The binder covers a largely helical face of its target, a DUF7793 domain-containing protein from Flavobacteriaceae. An exposed phenylalanine and a run of aliphatic side chains form a hydrophobic patch there, bordered by polar and charged loops.

Target sequence: MKTHKLSFGSISLLKVNLAEVVINEGVVMDSKMVEEYHAFLIEKLEAPFSLLINKKHSYTYTFEAQKTIANIGLVKAMAVVTYAYVSQLATDVLINVNRDNDWNIKIFKSREDALKWLENQS

The starting design, a two-helix minibinder of 66 residues: MRERSDEEERALLIEILDFLIEKLADYFDNPDPEITKKDLRELIRLIGQYSAYLFEFEIRRRRRQQ

Folding the sequences together gives this model.
């Protein structure tokens, strides 16, 4: 496992087609950060790939970034791990903002359950 | 996939705002002890954020219609 630091947080390569994403406390994800994020995923992962979005920290998006964050067409599945009520609500909003995209996305309260689900999506 | 029309995007922002406000109202009707003060502050901030998005959107839409 190798962890890479980016401007907004870190990405750990768990498998050739699986990455864990942790965004830093207090970040406001903007379109520029989304571009950095997408470029990294495309370069480092074999498509189609899955993502474990581990919401350890409190962060937000600009509305424009929220509309594009998962819009790269190469994602097989996304598991979002939330540890707070509001993190789950924010994730529900993100899914709703992107409801016209046919995302395979699910919310979990534990990293273990999220990883099990992602393994079953292959 | 085509971009959402102004009417569709406006409706989405209103729907999101209504969803968040309903969650706050639900808490006051039936307080859940697992929901912390931090959660409530962050929920209020989210409501504020989406209110600002809707206000900004309405200003831009009205300018285009003039």
């Amino acid at each position: 496992m190798k962890t890479h630091k980016l401007s907004f947080g870190s990405i750990s390569l768990l498998k050739v087609n699986l990455a864990e994403v942790v965004i830093n406390e207090g970040v406001v994800m903007d379109s520029k950060m989304v571009e950095e994020y997408h470029a990294f995923l495309i370069e480092k992962l074999e498509a189609p790939f899955s993502l474990l979005i581990n919401k350890k920290h409190s962060y937000t998006y600009t509305f424009e970034a929220q509309k594009t964050i998962a819009n790269i067409g190469l994602v097989k599945a996304m598991a979002v791990v939330t540890y707070a009520y509001v993190s789950q609500l924010a994730t529900d909003v993100l899914i709703n903002v992107n409801r016209d995209n046919d995302w395979n996305i699910k919310i979990f309260k534990s990293r273990e359950d999220a990883l099990k689900w992602l393994e079953n999506q292959s | 996939m085509r971009e959402r029309s102004d009417e569709e995007e406006r409706a989405l922002l209103i729907e999101i705002l209504d969803f968040l406000i309903e969650k706050l109202a639900d808490y006051f009707d039936n307080p859940d002890p697992e929901i912390t003060k931090k959660d409530l502050r962050e929920l209020i901030r989210l409501i504020g954020q989406y209110s600002a998005y809707l206000f900004e959107f309405e200003i831009r839409r009205r300018r285009r219609q003039q």

All structures and binding effects described here, however plausible, are computed rather than measured. Each variant edits the running best binder, initially the starting design.

The first variant changes Leu13 to Met, Glu15 to Ala, Phe19 to Lys and Ile35 to Val. On the target, Leu13 meets Phe63, Glu15 pairs with Arg99, Phe19 covers Leu89 and Val93, and Ile35 touches Tyr85. The variant ranks far lower and has no reliable pose. Losing a salt bridge while placing a charge against hydrophobic residues is a likely cause.

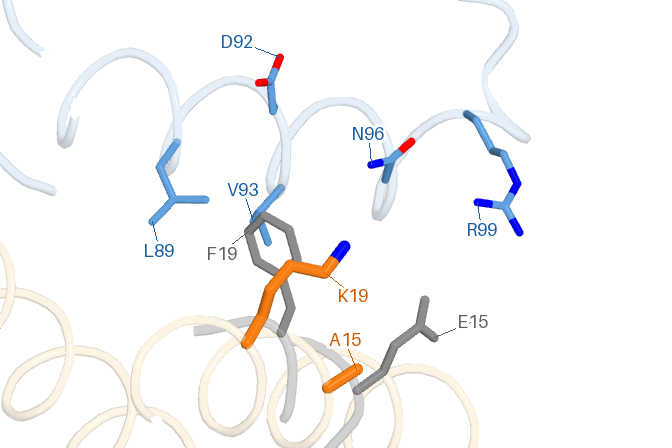
Phe19 to Lys and Glu15 to Ala, with old side chains gray, new ones orange, and target residues, including Leu89, Val93 and Arg99, blue. These views use one predicted model apiece and draw its polar contacts as dashes; only those that persist from model to model count as bonds in the text.

Met1 to Tyr alters a loop residue that grazes target Asp100 and Asn101. The ranking hardly moves, and the edit is dropped. Tyrosine only brushes target Lys67, Asn71 and Asn101, probably too lightly to matter.

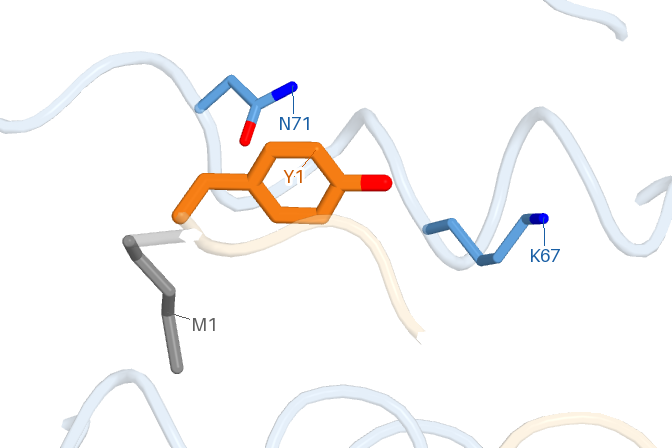
Met1 to Tyr near target Lys67 and Asn71, with the old binder laid onto the new pose.

Next come Leu13 to Ile, Glu22 to Arg, Lys23 to His and Lys38 to His. Leu13 rests on target Phe63 and Lys23 on target Leu89; the other two lack stable partners. This combination outperforms the starting design in silico and becomes the running best. Ile13 keeps its contact, His23 reaches target Tyr85 as well as Leu89, His38 skims target Ser58, and Arg22 stays free, while binder Leu46 leaves target Ala90. The added ring packing may help, though no edit is isolated.

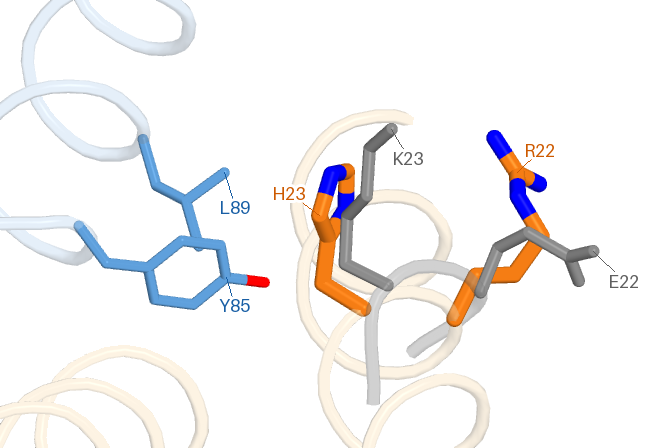
Lys23 to His and Glu22 to Arg, with target Tyr85 and Leu89.

Met1 to Asn, Glu9 to Asp and Tyr53 to Asp follow. Met1 now lies against target Asn71 and Asn101. Glu9 and Tyr53 both touch target Phe63, the former pairing with target Lys67, the latter hydrogen-bonding to the target backbone at Tyr61 and Phe63. The variant scores about level and is set aside. Asn1 makes little contact, but Asp9 retains the salt bridge and Asp53 the bond to Phe63. New packing elsewhere may offset the losses.

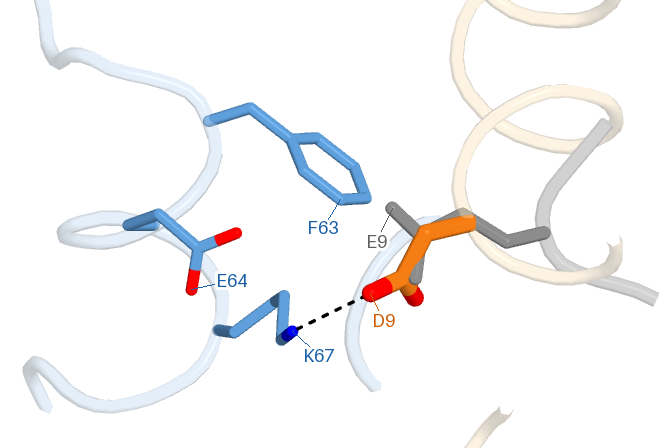
Glu9 to Asp beside target Phe63, Glu64 and Lys67.

Glu9 to Asp then appears alone, shortening the partner of target Phe63 and Lys67. It is inferior by the score. Aspartate keeps the same neighbours, including the like-charged target Glu64, so the contacts do not explain the drop. Its companion edits in the previous variant apparently compensate for it.

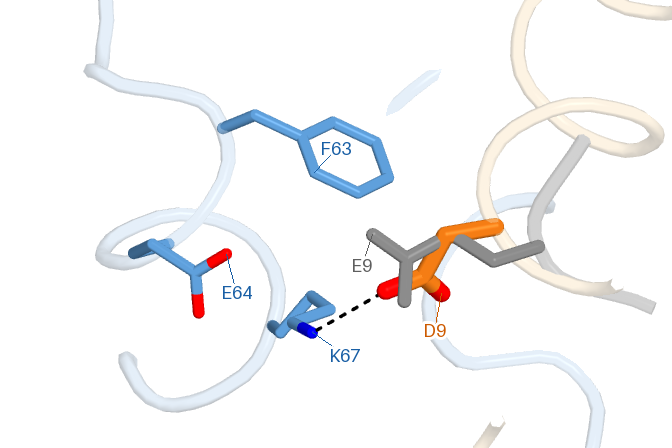
The single edit Glu9 to Asp, with target Phe63, Glu64 and Lys67.

Another variant combines Met1 to Phe, Arg4 to Gln, Phe19 to Leu and Tyr53 to Ile. On the target, Met1 touches Asn71 and Asn101, Phe19 covers Leu89, Asp92 and Val93, Arg4 bonds to the Val97 backbone, and Tyr53 to that of Tyr61 and Phe63. The result scores far below the running best and cannot be placed confidently. Lost backbone hydrogen bonds and reduced aromatic packing could both contribute.

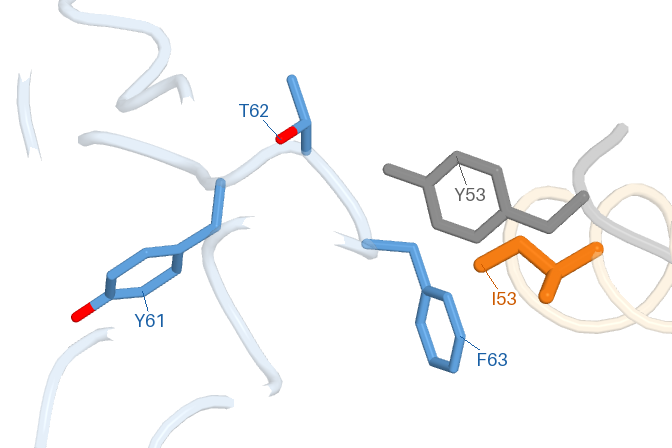
Tyr53 to Ile beside target Tyr61, Thr62 and Phe63.

Arg4 to Lys preserves the charge of the residue bonded to the backbone of target Val97. The edit is predicted to destabilize the complex. Lysine only grazes Val97, suggesting that arginine's reach and hydrogen-bonding geometry matter beyond its charge.

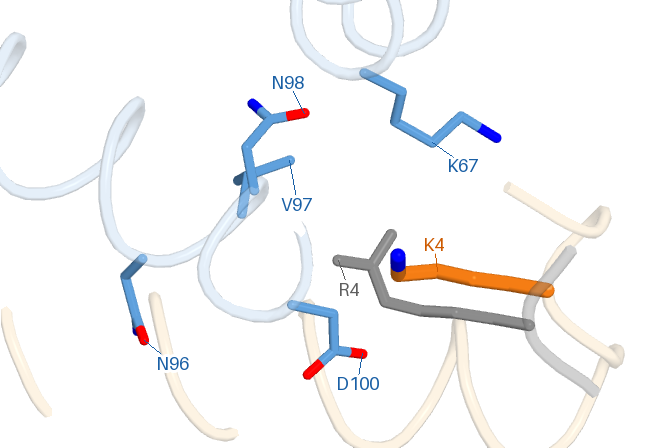
Arg4 to Lys near target Lys67, Val97 and Asp100.

Leu12 to Val, Ile35 to Val, Tyr50 to Thr and Arg64 to Glu arrive together. Leu12 contacts target Asn96 and Val97, Ile35 meets target Tyr85, and Tyr50 lies against target Phe63 and Val93 while bonding to Gln66; Arg64 has no lasting partner. The variant ranks lower. Val35 holds its contact and Glu64 remains free, but Val12 touches only lightly and Thr50 disengages. The smaller side chains probably leave the patch underfilled.

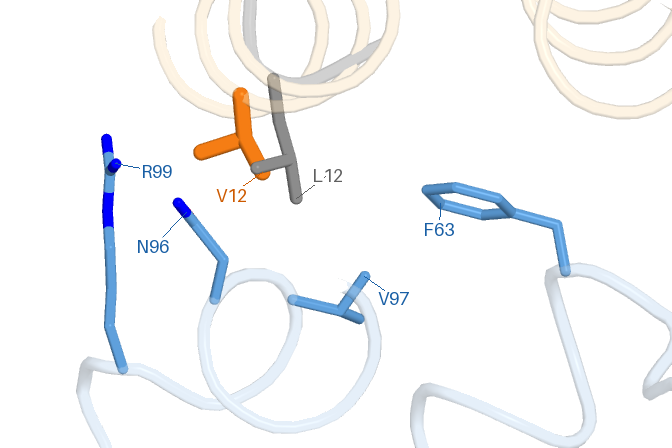
Leu12 to Val among target Phe63, Asn96, Val97 and Arg99.

Arg4 to Glu, Leu12 to Ala and Glu42 to Asp replace residues touching, respectively, the target's Val97 backbone, Asn96 and Val97, and Val86. This set underperforms severely in silico. Asp42 still meets Val86, but Glu4 loses contact, Ala12 merely skims target Phe63, and binder Asp39 and His23 release target Val86 and Tyr85. Both ends of the interface seem to loosen.

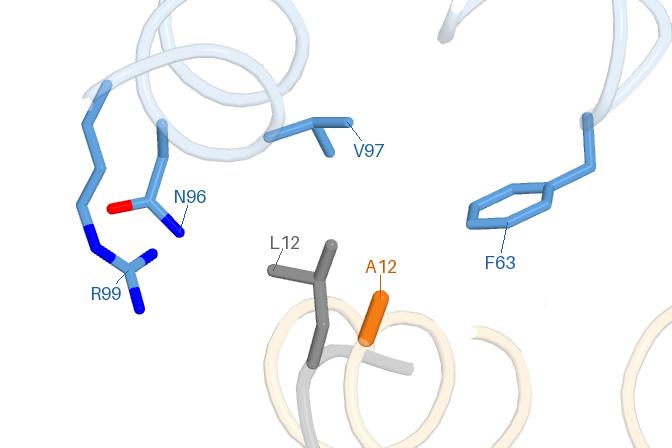
Leu12 to Ala among target Phe63, Asn96, Val97 and Arg99.

The next edits are Glu42 to Val, Leu46 to Met and Gln65 to Arg. Glu42 rests on target Val86, which Leu46 only brushes, and Gln65 is free. Superior by the score, this variant becomes the running best. Val42 keeps Val86, Met46 spans target Thr60 and Ala90, and Arg65 stays unengaged. Binder His38 gains a hydrogen bond to target Glu25, although Tyr53 loses one to target Tyr61. Better hydrophobic coverage by the second helix plausibly explains the gain.

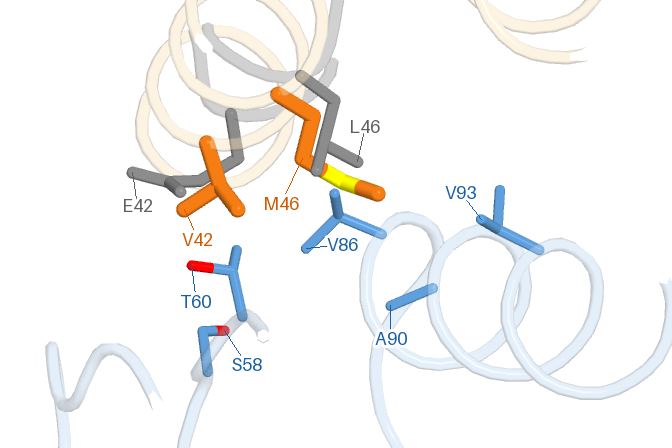
Leu46 to Met and Glu42 to Val, with target Thr60, Val86 and Ala90.

Arg4 to Lys and Glu9 to Asp return alongside Leu12 to Phe and Glu15 to Arg. The old residues engage the target's Val97 backbone, Lys67, Phe63 and Arg99, in that order. The variant ranks far lower, with no dependable pose. Two of these edits are already unfavorable alone, and Arg15 may add repulsion from target Arg99.

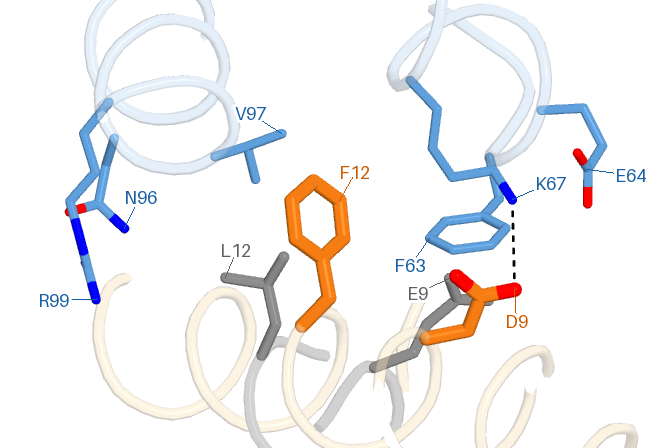
Leu12 to Phe and Glu9 to Asp, with target Phe63, Lys67 and Val97.

Arg4 to Asp, Glu9 to Lys, Asp39 to Val and Tyr53 to Gln span both helices and a loop. Arg4 and Asp39 bond to the target backbone at Val97 and Val86, Glu9 pairs with target Lys67, and Tyr53 lies on target Thr62 and Phe63. The edits are predicted to destabilize the complex greatly, and its geometry is uncertain. Lys9 would face a like charge, and both backbone bonds are probably lost.

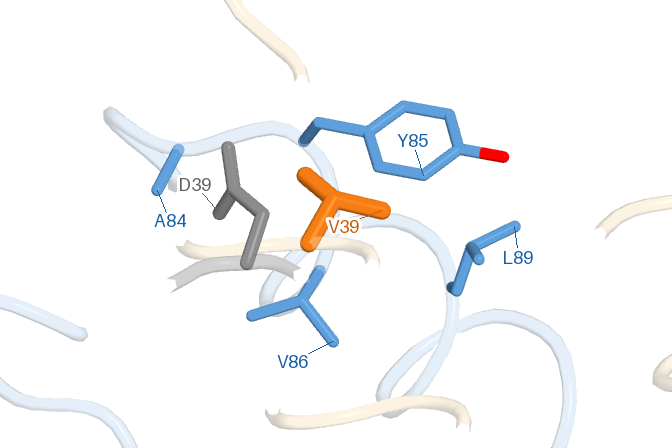
Asp39 to Val near target Tyr85 and Val86, with the variant laid onto the earlier design's pose.

Glu9 to Ser, Glu15 to His and Ile16 to Leu replace the partners of target Lys67, Arg99 and Val93. This variant scores far below the running best. No trustworthy pose emerges, but removing both acidic partners of the target's basic residues is a reasonable explanation.

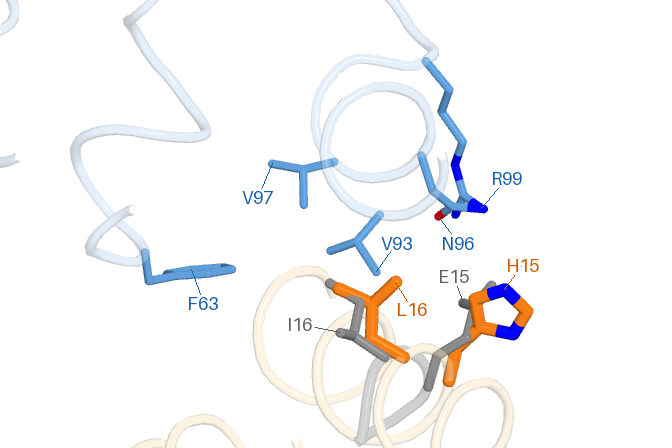
Ile16 to Leu and Glu15 to His, with target Val93, Asn96 and Arg99.

Ile16 to Tyr, Ile35 to Ala, Val42 to Ile and Met46 to Leu change the packing against target Val93, Tyr85, Val86, and Thr60 with Ala90, respectively. The combination is greatly inferior by the score, and its placement is unresolved. Tyrosine may crowd the interface while alanine leaves a gap.

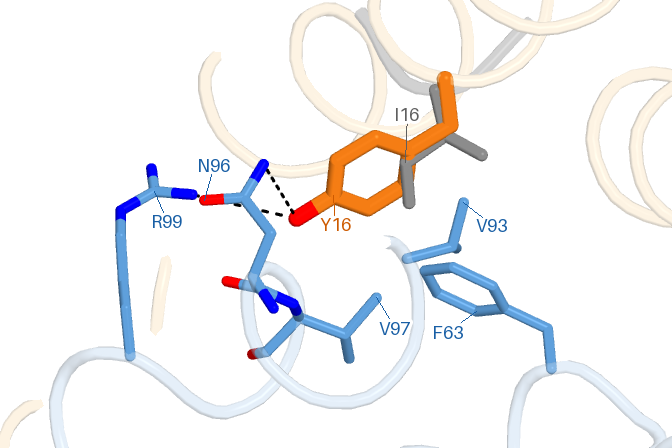
Ile16 to Tyr among target Phe63, Val93, Asn96 and Val97.

Ile16 to Thr puts a smaller, more polar residue against target Val93. It ranks higher and becomes the running best. Thr16 still touches Val93 and binder Met1 gains target Asn101, while binder Leu12, Phe19 and Leu43 shed some packing. A compact, beta-branched side chain may fit more easily, but the contacts offer no clear reason.

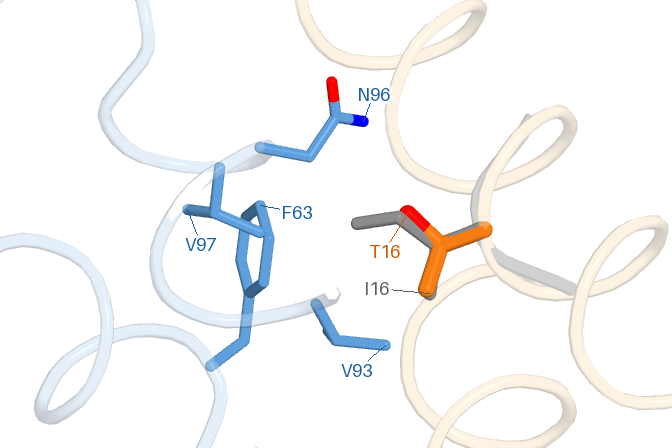
Ile16 to Thr among target Phe63, Val93, Asn96 and Val97.

Arg45 to Lys exchanges a residue that just reaches target Gly26. The ranking is essentially unchanged, so arginine stays. Lysine makes only glancing contact with target Gly26, Val28 and Thr60, consistent with a peripheral position.

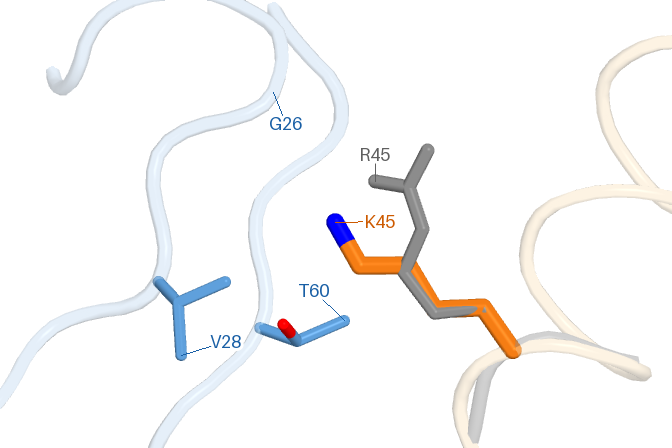
Arg45 to Lys near target Gly26, Val28 and Thr60.

Leu12 to Ala, Glu15 to Gln, Asp39 to Glu and Tyr53 to Phe are made together. On the target, Leu12 touches Val97, Glu15 engages Asn96 and Arg99, Asp39 bonds to the Val86 backbone, and Tyr53 again bonds to that of Tyr61 and Phe63. The variant underperforms by a wide margin in silico and lacks a credible pose. Even conservative edits can remove a charge or hydroxyl, or misplace a carboxylate, and these costs may accumulate.

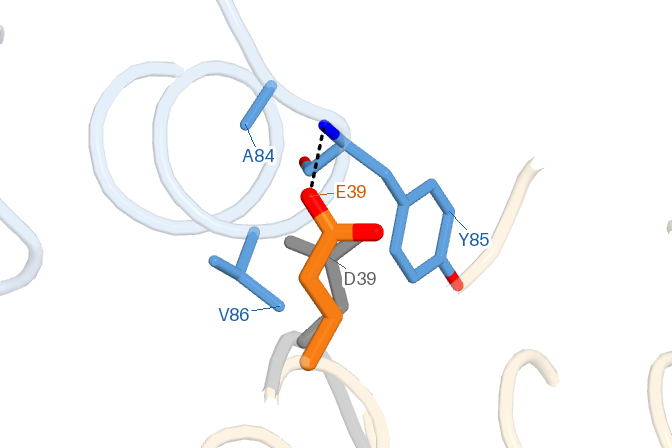
Asp39 to Glu beside target Ala84, Tyr85 and Val86.

Gln49 to Thr shortens a side chain hydrogen-bonded to target Thr60. It scores below the running best. Threonine merely grazes target Tyr61, and binder Tyr50 and Tyr53 lose packing against target Val93 and Thr62. Glutamine's length is probably needed to reach its partner.

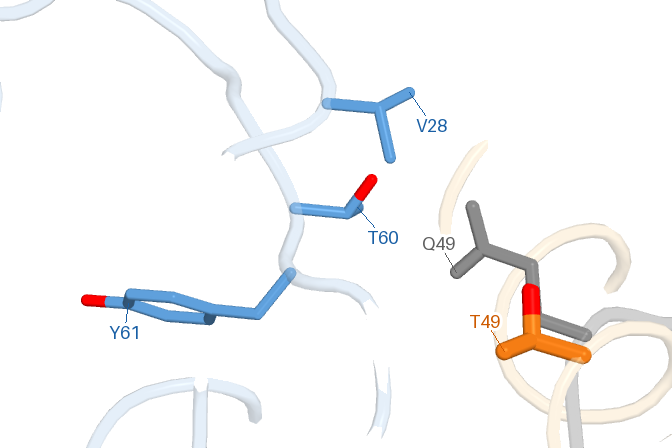
Gln49 to Thr near target Val28, Thr60 and Tyr61.

The overall best design ranks far higher than the start. It carries Leu13 to Ile, Ile16 to Thr, Glu22 to Arg, Lys23 to His, Lys38 to His, Glu42 to Val, Leu46 to Met and Gln65 to Arg.

Its sequence: MRERSDEEERALIIETLDFLIRHLADYFDNPDPEITKHDLRVLIRMIGQYSAYLFEFEIRRRRRRQ

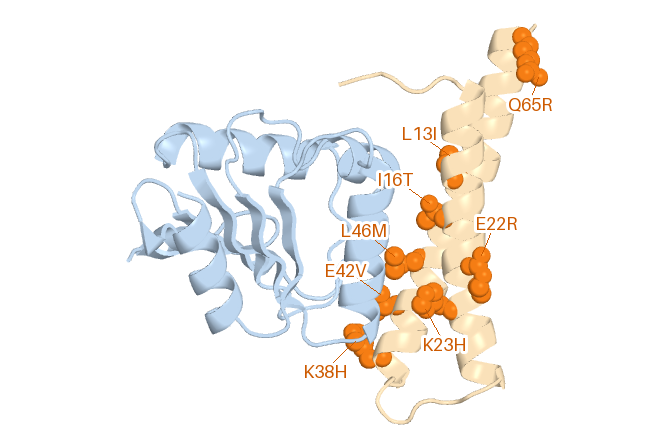
The final complex, with the target pale blue, the binder pale orange and side chains that differ from the start as orange spheres.

The predictions favor a binder that covers the hydrophobic patch with well-fitted side chains: Ile13, Tyr50 and Tyr53 around target Phe63, Phe19 over target Leu89 and Val93, and a compact Thr16 beside Val93. They also favor Val42 on target Val86, Met46 across target Thr60 and Ala90, and histidines at binder positions 23 and 38, though these are supported only as parts of groups.

Around the patch, the modelled interface prefers glutamates at binder positions 9 and 15, facing target Lys67 and Arg99. Binder Arg4, Asp39 and Tyr53 supply hydrogen bonds to the target backbone, and Gln49 reaches target Thr60. The clearest edits to avoid are those that shorten binder positions 4, 9 or 49. Grouped edits also argue against reversing interface charges, shrinking Leu12 or Tyr50, and placing a large ring at position 16.